# Reading a nanobody interface through its variants

The starting design is a nanobody that sits against a helical face of its target, the lichenan-specific phosphotransferase enzyme IIA component from Bacillota. All structures and outcomes here are model predictions, and experiments might show something different.

Target sequence: MVDENSIFEIIAYGGNARAKAYEAIERAKNGDFDMAEKHLKEADDEMHKAHDVQTRIIQEEAQGIKQELSVLLVHAQDHLMTAMAERTLIENLIDLYRRVQELEAELKAIKRCCGDEKTDR

Starting nanobody: EVQLVESGGGLVQPGGSLRLSCAASGFTFSISYMSWVRQAPGKGLEWVATISSWGDYIDYVDSVKGRFTISRDNAKKSLYLQMNSLRAEDTAVYYCAKGYFMPEGVQYRGQGTLVTVSS

Residues are numbered sequentially along each chain, with no antibody numbering scheme.

All three binding loops make contact. In CDR1, Thr28, Ile31, Ser32 and Tyr33 meet a largely acidic surface that includes the target's Glu37, Asp44, Glu91 and Asp95, along with its Arg87. In CDR2, Ser53 hydrogen-bonds to that arginine, Trp54 rests on target Leu40 and Lys41, Asp56 pairs with the same lysine, and Tyr57 lies against target His48 and His51. In CDR3, Lys98 forms a salt bridge with target Glu91, and Tyr100 leans on target Met84.

Each step makes one or more replacements in the baseline, the best nanobody so far, and is judged against it.

## Step 1: Asp56→Thr and Tyr57→Thr

Q: In CDR2, Asp56 forms a salt bridge with target Lys41 but sits near the like charge of target Asp45. Tyr57 contacts the target's His48 and hydrogen-bonds to its His51. What happens when both become threonine?

A: The variant scores far below the baseline, and the prediction cannot place it reliably on the target. Threonine offers neither a charge nor an aromatic ring, and either loss could be responsible.

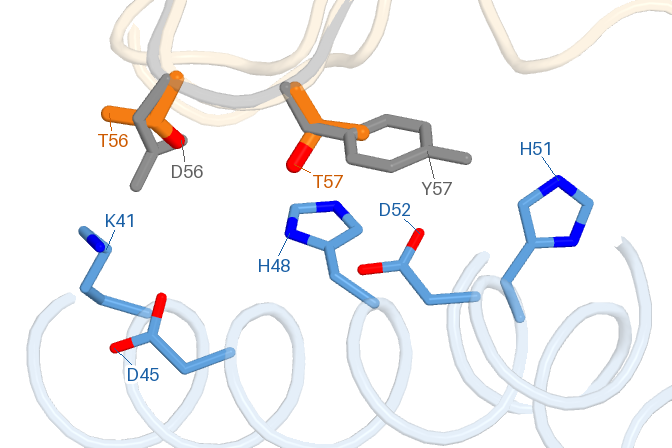
Asp56→Thr and Tyr57→Thr are overlaid on the baseline pose, with old side chains gray, new ones orange, and target Lys41, Asp45, His48, His51 and Asp52 blue. Dashes in these pictures mark polar contacts in a single prediction; the text follows the consensus of the predictions, so the two can differ.

## Step 2: Thr28→Arg and Tyr33→Leu

Q: In CDR1, Thr28 hydrogen-bonds to target Asp95 and Arg98, while Tyr33 lies against the target's Asp44 and Arg87 and hydrogen-bonds to its His48. How do arginine at 28 and leucine at 33 fare?

A: Predicted affinity falls sharply, and no trustworthy pose emerges. Arginine might be repelled by target Arg98, and leucine cannot make the tyrosine's hydrogen bond, but this step does not separate the two effects.

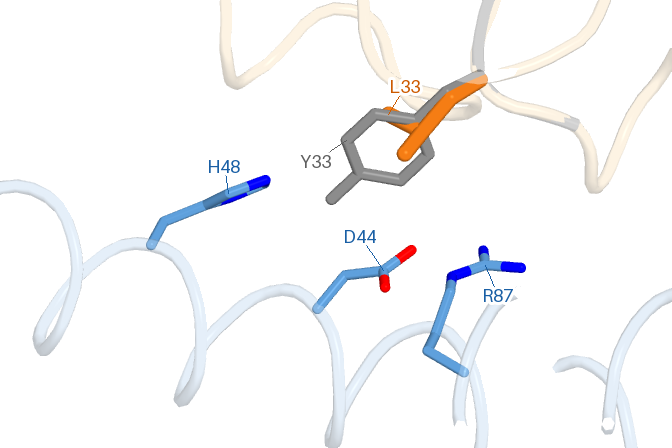
Tyr33→Leu is overlaid on the baseline pose beside target Asp44, His48 and Arg87.

## Step 3: Tyr33→Arg

Q: Suppose Tyr33 alone changes, to arginine. What does a positive charge do where the ring meets target Asp44, His48 and Arg87?

A: It comes out far behind in the prediction, with its placement uncertain. Arginine could pair with the target's aspartate, but it would also approach another arginine. A neutral ring probably suits this mixed-charge site better.

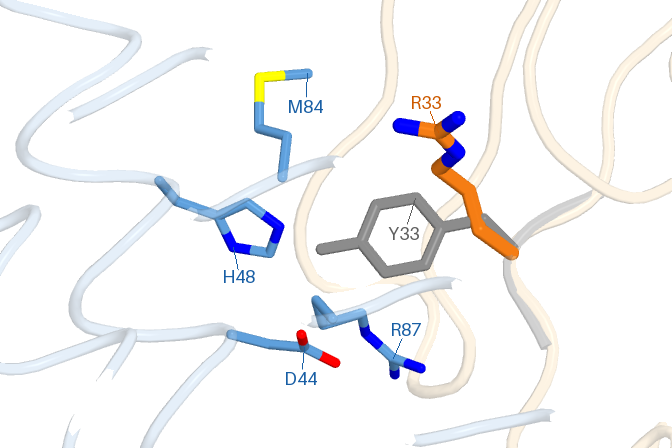
Tyr33→Arg is laid onto the baseline pose among target Asp44, His48, Met84 and Arg87.

## Step 4: Gly105→Gln

Q: Gly105, in CDR3, has no consistent contact with the target. Does giving it a glutamine side chain matter?

A: Predicted affinity rises greatly, and Gln105 joins the baseline. The glutamine only grazes target Met81 and Met84, but contacts shift elsewhere. Binder Tyr33 gains packing against target Met47 and His48, and binder Tyr57 gains a hydrogen bond to target Asp52, while binder Lys98 loses its bond to target Asn92. Replacing a flexible glycine may steady the loop and help the whole interface settle.

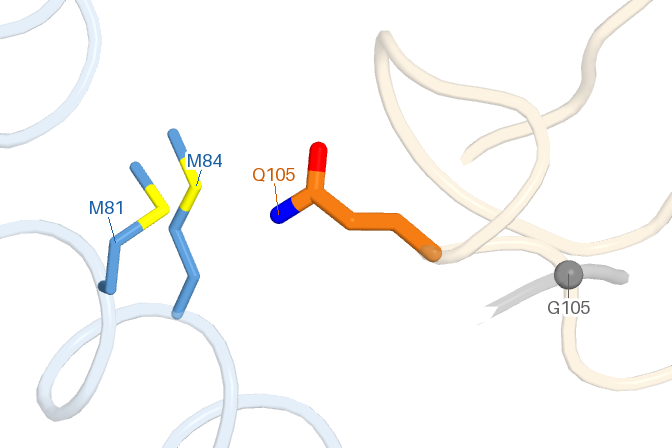
Gly105→Gln appears near target Met81 and Met84, with the old binder laid onto the new pose.

## Step 5: Ile31→Leu

Q: Ile31, in CDR1, rests against target Glu37, Leu40 and Glu91, and its backbone hydrogen-bonds to target Arg87. What comes of switching to its isomer, leucine?

A: The variant scores above the baseline and takes its place. Leu31 keeps the backbone bond and the packing against the glutamates but loses target Leu40, and binder Gln107 loses its contact with target Thr88. These contacts do not explain the gain, though leucine's different branching may fit the loop more easily.

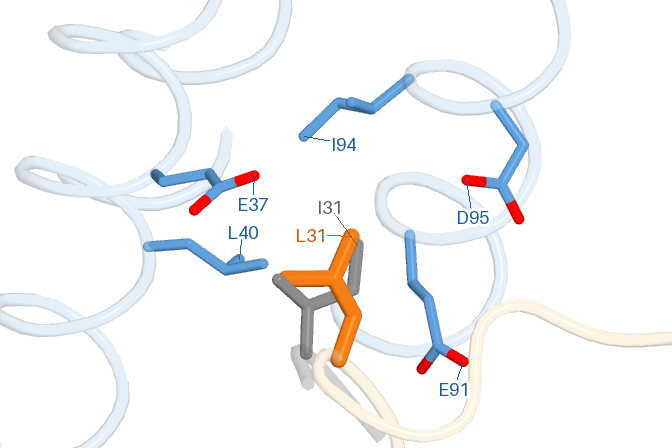
Ile31→Leu is shown with target Glu37, Leu40, Glu91, Ile94 and Asp95.

## Step 6: Tyr33→Met

Q: Tyr33 now nestles among target Asp44, Met47, His48 and Arg87, hydrogen-bonding to the aspartate and the histidine. How does methionine compare?

A: It is predicted to weaken binding greatly, and the complex has no dependable arrangement. Methionine is hydrophobic and adaptable, but the site seems to call for a flat ring with a hydroxyl, which leucine and arginine also lack.

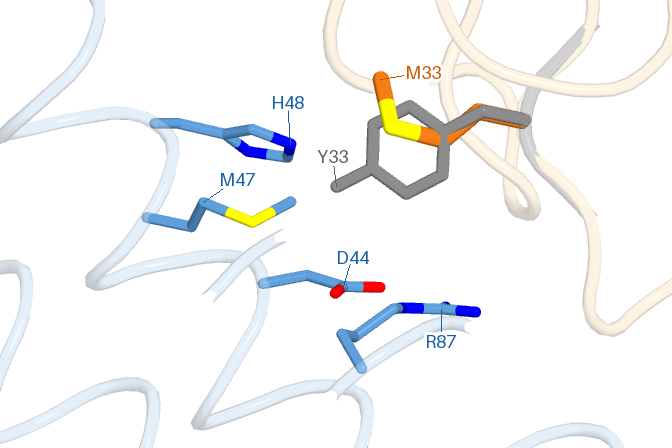
Tyr33→Met is overlaid on the baseline pose with target Asp44, Met47, His48 and Arg87.

## Step 7: Ser52→Phe

Q: The binder's Ser52, in CDR2, only brushes target His48. What if it grows into phenylalanine?

A: The design scores far below the baseline and cannot be positioned with confidence. A light contact need not mean spare room, and the large ring may crowd the loop or the target helix.

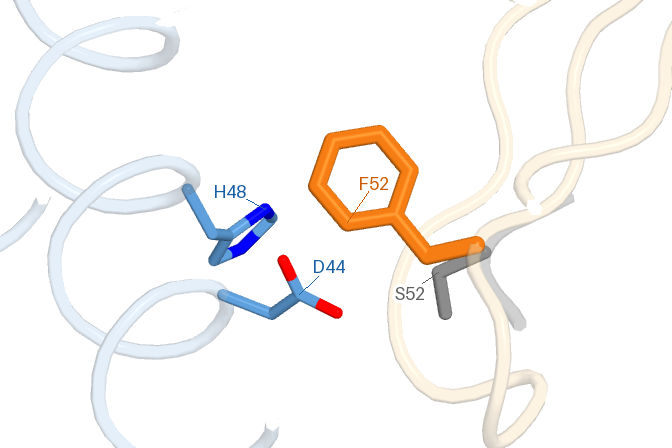
Ser52→Phe is shown beside target Asp44 and His48.

## Step 8: Ser32→Asn

Q: Ser32, in CDR1, hydrogen-bonds to target Glu91. Asparagine can donate hydrogen bonds too, so how does it do here?

A: Predicted affinity falls steeply, leaving the pose in doubt. The bond probably depends on serine's short reach, since asparagine is bulkier and holds its donor farther from the backbone.

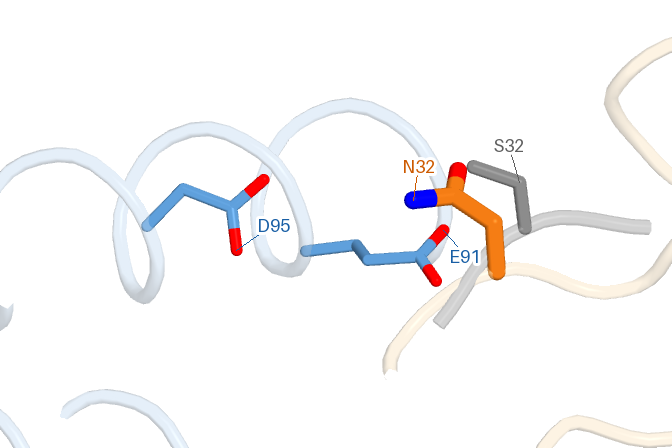
Ser32→Asn appears with target Glu91 and Asp95.

## Step 9: Tyr57→Thr

Q: In the current baseline, CDR2's Tyr57 lies against target His48 and Asp52 and hydrogen-bonds to the latter. What does threonine do as a single replacement?

A: It comes out far behind in the prediction, without a settled pose. Threonine keeps a hydroxyl but is likely too short to deliver it to the same place. This replacement may therefore account for some of the loss in step 1.

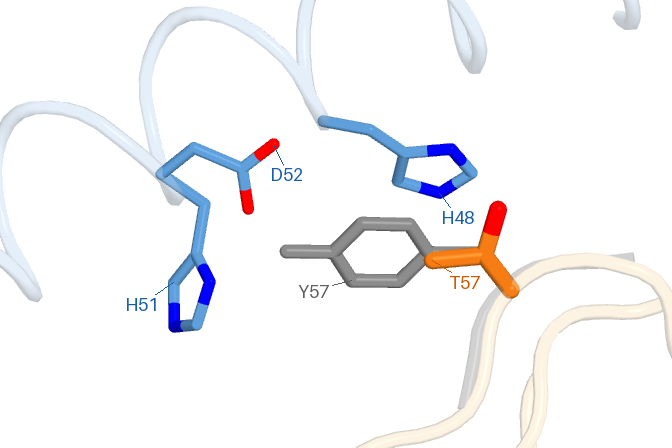
Tyr57→Thr is laid onto the baseline pose near target His48, His51 and Asp52.

## Step 10: Tyr57→Gln

Q: Glutamine is polar and longer than threonine. What happens when it takes Tyr57's place against target His48 and Asp52?

A: The variant scores far below the baseline, and its contacts cannot be read reliably. A longer polar chain is apparently insufficient, which suggests that the rigid aromatic surface matters.

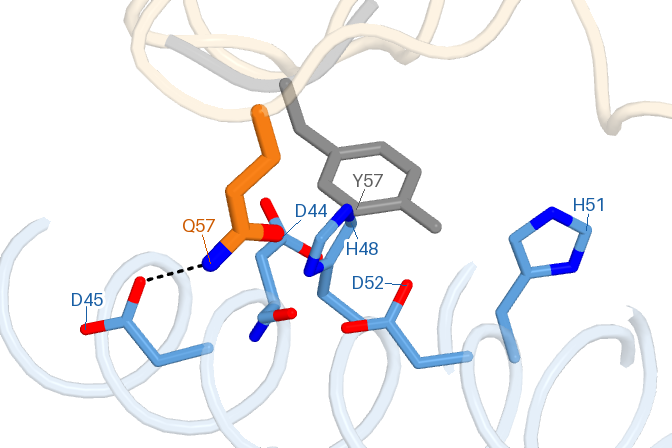
Tyr57→Gln is shown among target Asp44, Asp45, His48, His51 and Asp52.

## Step 11: Ser52→Thr

Q: Return to the binder's Ser52 and its glancing contact with target His48. What is the effect of threonine, which keeps the hydroxyl and adds a methyl group?

A: The replacement is predicted to weaken binding severely, and no convincing pose remains. Together with the phenylalanine result, this suggests a tight space or a loop shape that tolerates little beyond serine.

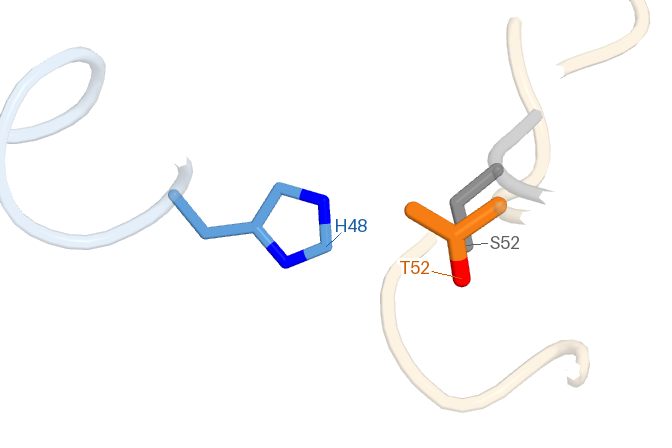
Ser52→Thr appears next to target His48.

## Step 12: Asp56→Ala

Q: CDR2's Asp56 has both a salt bridge to target Lys41 and a potentially repulsive neighbour in target Asp45. Alanine removes both interactions, so which way does the balance tip?

A: Predicted affinity falls a long way, and the nanobody's position becomes uncertain. The salt bridge seems to be worth more than the nearby like charge costs, although aspartate may also help shape the loop.

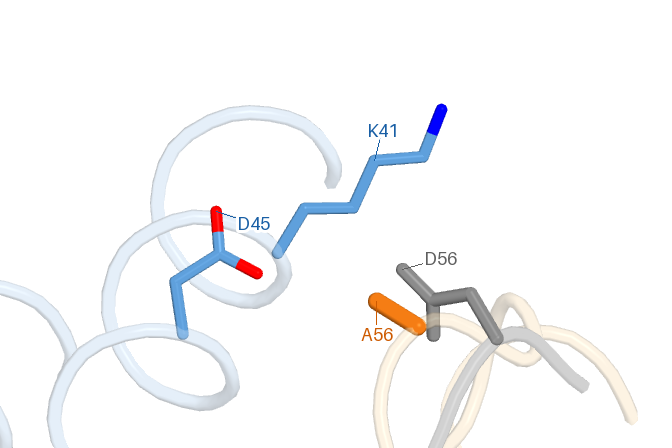
Asp56→Ala is shown with target Lys41 and Asp45.

## Step 13: Leu31→Lys

Q: Leu31 rests on target Glu37 and Glu91, with its backbone bonded to target Arg87. How does lysine fare beside those acids?

A: It comes out far behind in the prediction, with no reliable placement. Opposite charges do not guarantee a gain. Leucine probably covers the nonpolar stems of the glutamates, a job that a flexible, charged lysine may do poorly.

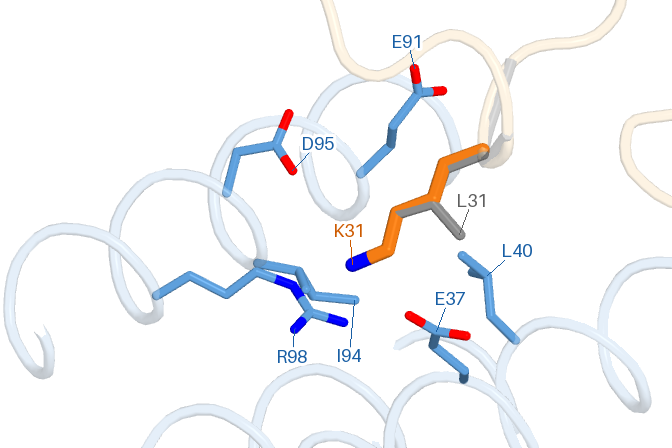
Leu31→Lys is overlaid on the baseline pose with target Glu37, Leu40, Glu91, Ile94, Asp95 and Arg98.

## Step 14: Leu31→Glu and Tyr57→His

Q: Now Leu31, against target Glu37 and Glu91, becomes glutamate, while Tyr57, against target His48 and Asp52, becomes histidine. Where does the pair land?

A: It scores far below the baseline, and the pose is unresolved. Glutamate brings negative charge to an acidic patch, and histidine's ring has less reach than tyrosine's. Either or both could explain the loss.

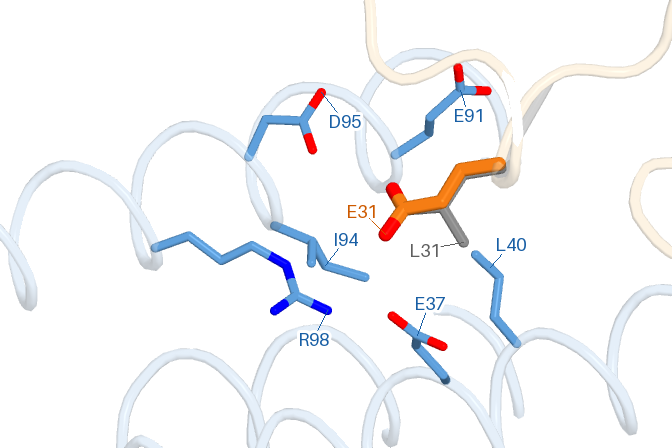
Leu31→Glu is laid onto the baseline pose among target Glu37, Leu40, Glu91, Ile94, Asp95 and Arg98.

## Step 15: Met102→Ser and Val106→Ile

Q: Neither Met102 nor Val106, both in CDR3, stays in contact with the target. What follows when they become serine and isoleucine, respectively?

A: The pair is predicted to strengthen binding, and both are carried into the baseline. Neither new residue makes a lasting target contact, so the interface offers no direct explanation. An effect on loop shape is possible, but it cannot be assigned to either replacement alone.

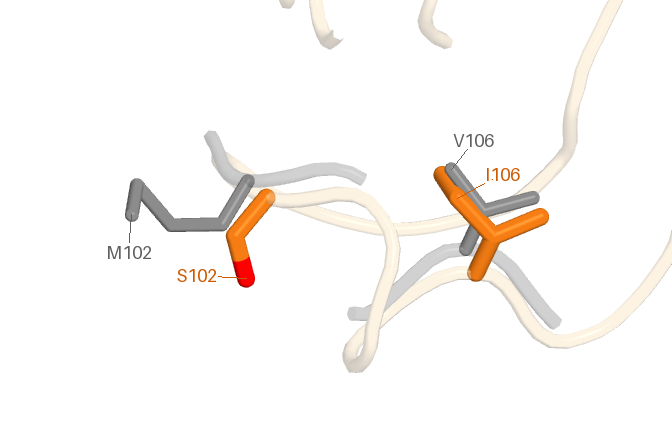
Met102→Ser and Val106→Ile are shown, with no target residue close enough to draw.

## Step 16: Tyr57→Ala and Phe101→Leu

Q: Tyr57 now lies against target His48, His51 and Asp52, still bonded to the aspartate, and CDR3's Phe101 contacts target His51 and Met84. What do alanine at 57 and leucine at 101 bring?

A: Predicted affinity falls sharply, and no clear pose is found. Both rings that flank target His51 are gone. Given the other results at position 57, losing the tyrosine may be enough, so the cost of changing Phe101 remains unknown.

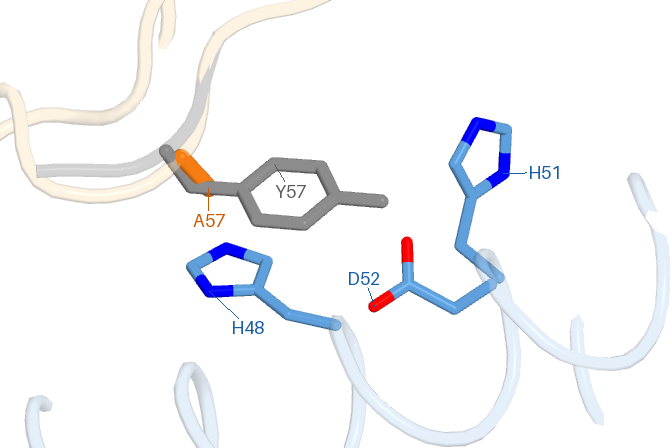
Tyr57→Ala is overlaid on the baseline pose beside target His48, His51 and Asp52.

## Step 17: Ser32→Leu and Lys98→Asn

Q: Target Glu91 takes a hydrogen bond from CDR1's Ser32 and a salt bridge from CDR3's Lys98. What if the serine becomes leucine and the lysine asparagine?

A: The design comes out far behind in the prediction, and its placement is doubtful. Leucine has no hydroxyl and asparagine no charge, so the glutamate probably loses support from both loops. The share of each replacement is unclear.

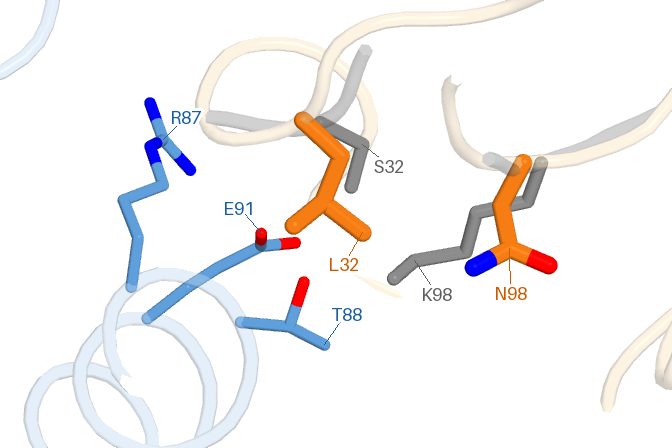
Ser32→Leu and Lys98→Asn are laid onto the baseline pose near target Arg87, Thr88 and Glu91.

## Step 18: Tyr100→Asn

Q: Tyr100, in CDR3, leans on target Met84 and hydrogen-bonds to that residue's backbone and to target Thr88. How does asparagine compare?

A: It scores far below the baseline. Asn100 only skims those residues, and the tyrosine's hydrogen bonds are lost. Elsewhere, target His51 gains a hydrogen bond with binder Tyr57 and loses one with binder Asp59. Asparagine is probably too short to fill the space that the ring spans.

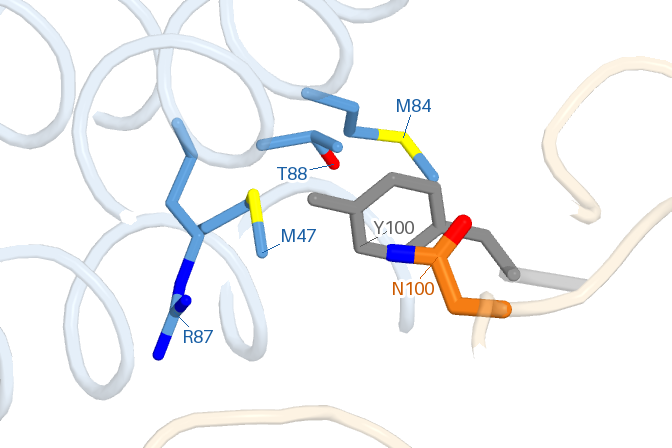
Tyr100→Asn is shown with target Met47, Met84, Arg87 and Thr88.

## The resulting design

The best design of the series is the baseline from step 15, carrying Ile31→Leu, Met102→Ser, Gly105→Gln and Val106→Ile. It scores far above the starting nanobody, and its interface is predicted with confidence.

Final nanobody: EVQLVESGGGLVQPGGSLRLSCAASGFTFSLSYMSWVRQAPGKGLEWVATISSWGDYIDYVDSVKGRFTISRDNAKKSLYLQMNSLRAEDTAVYYCAKGYFSPEQIQYRGQGTLVTVSS

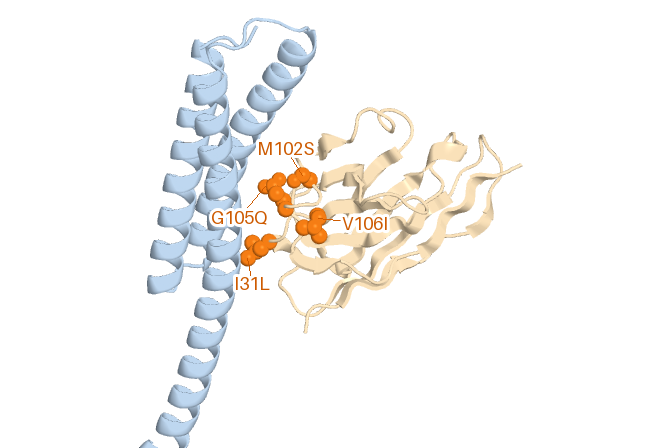
The whole final complex shows the target in pale blue and the binder in pale orange, with side chains that differ from the start as orange spheres.

## What this target wants from a binder

The predictions favor tyrosines that both pack and hydrogen-bond: binder Tyr33 among target Asp44, Met47, His48 and Arg87; binder Tyr57 against target His48, His51 and Asp52; and binder Tyr100 at target Met84 and Thr88. Every alternative tried alone at these positions lowers predicted affinity greatly. The binder's Trp54 and Phe101 add further aromatic packing, though neither is tested alone.

Around these rings, the predictions favor small serines at binder positions 32 and 52, aspartate at 56 facing target Lys41, and nonpolar leucine at 31. Binder Lys98 pairs with target Glu91, although its contribution is not isolated. In CDR3, they favor glutamine over glycine at 105, which rests on target Met81 in the final design, and Ser102 together with Ile106, so residues with little direct contact deserve attention too.

The predictions argue against trading the tyrosines for nonaromatic side chains, enlarging those two serines, removing the charge at 56, or placing a positive charge at 31 or 33 simply because the target has an acid nearby.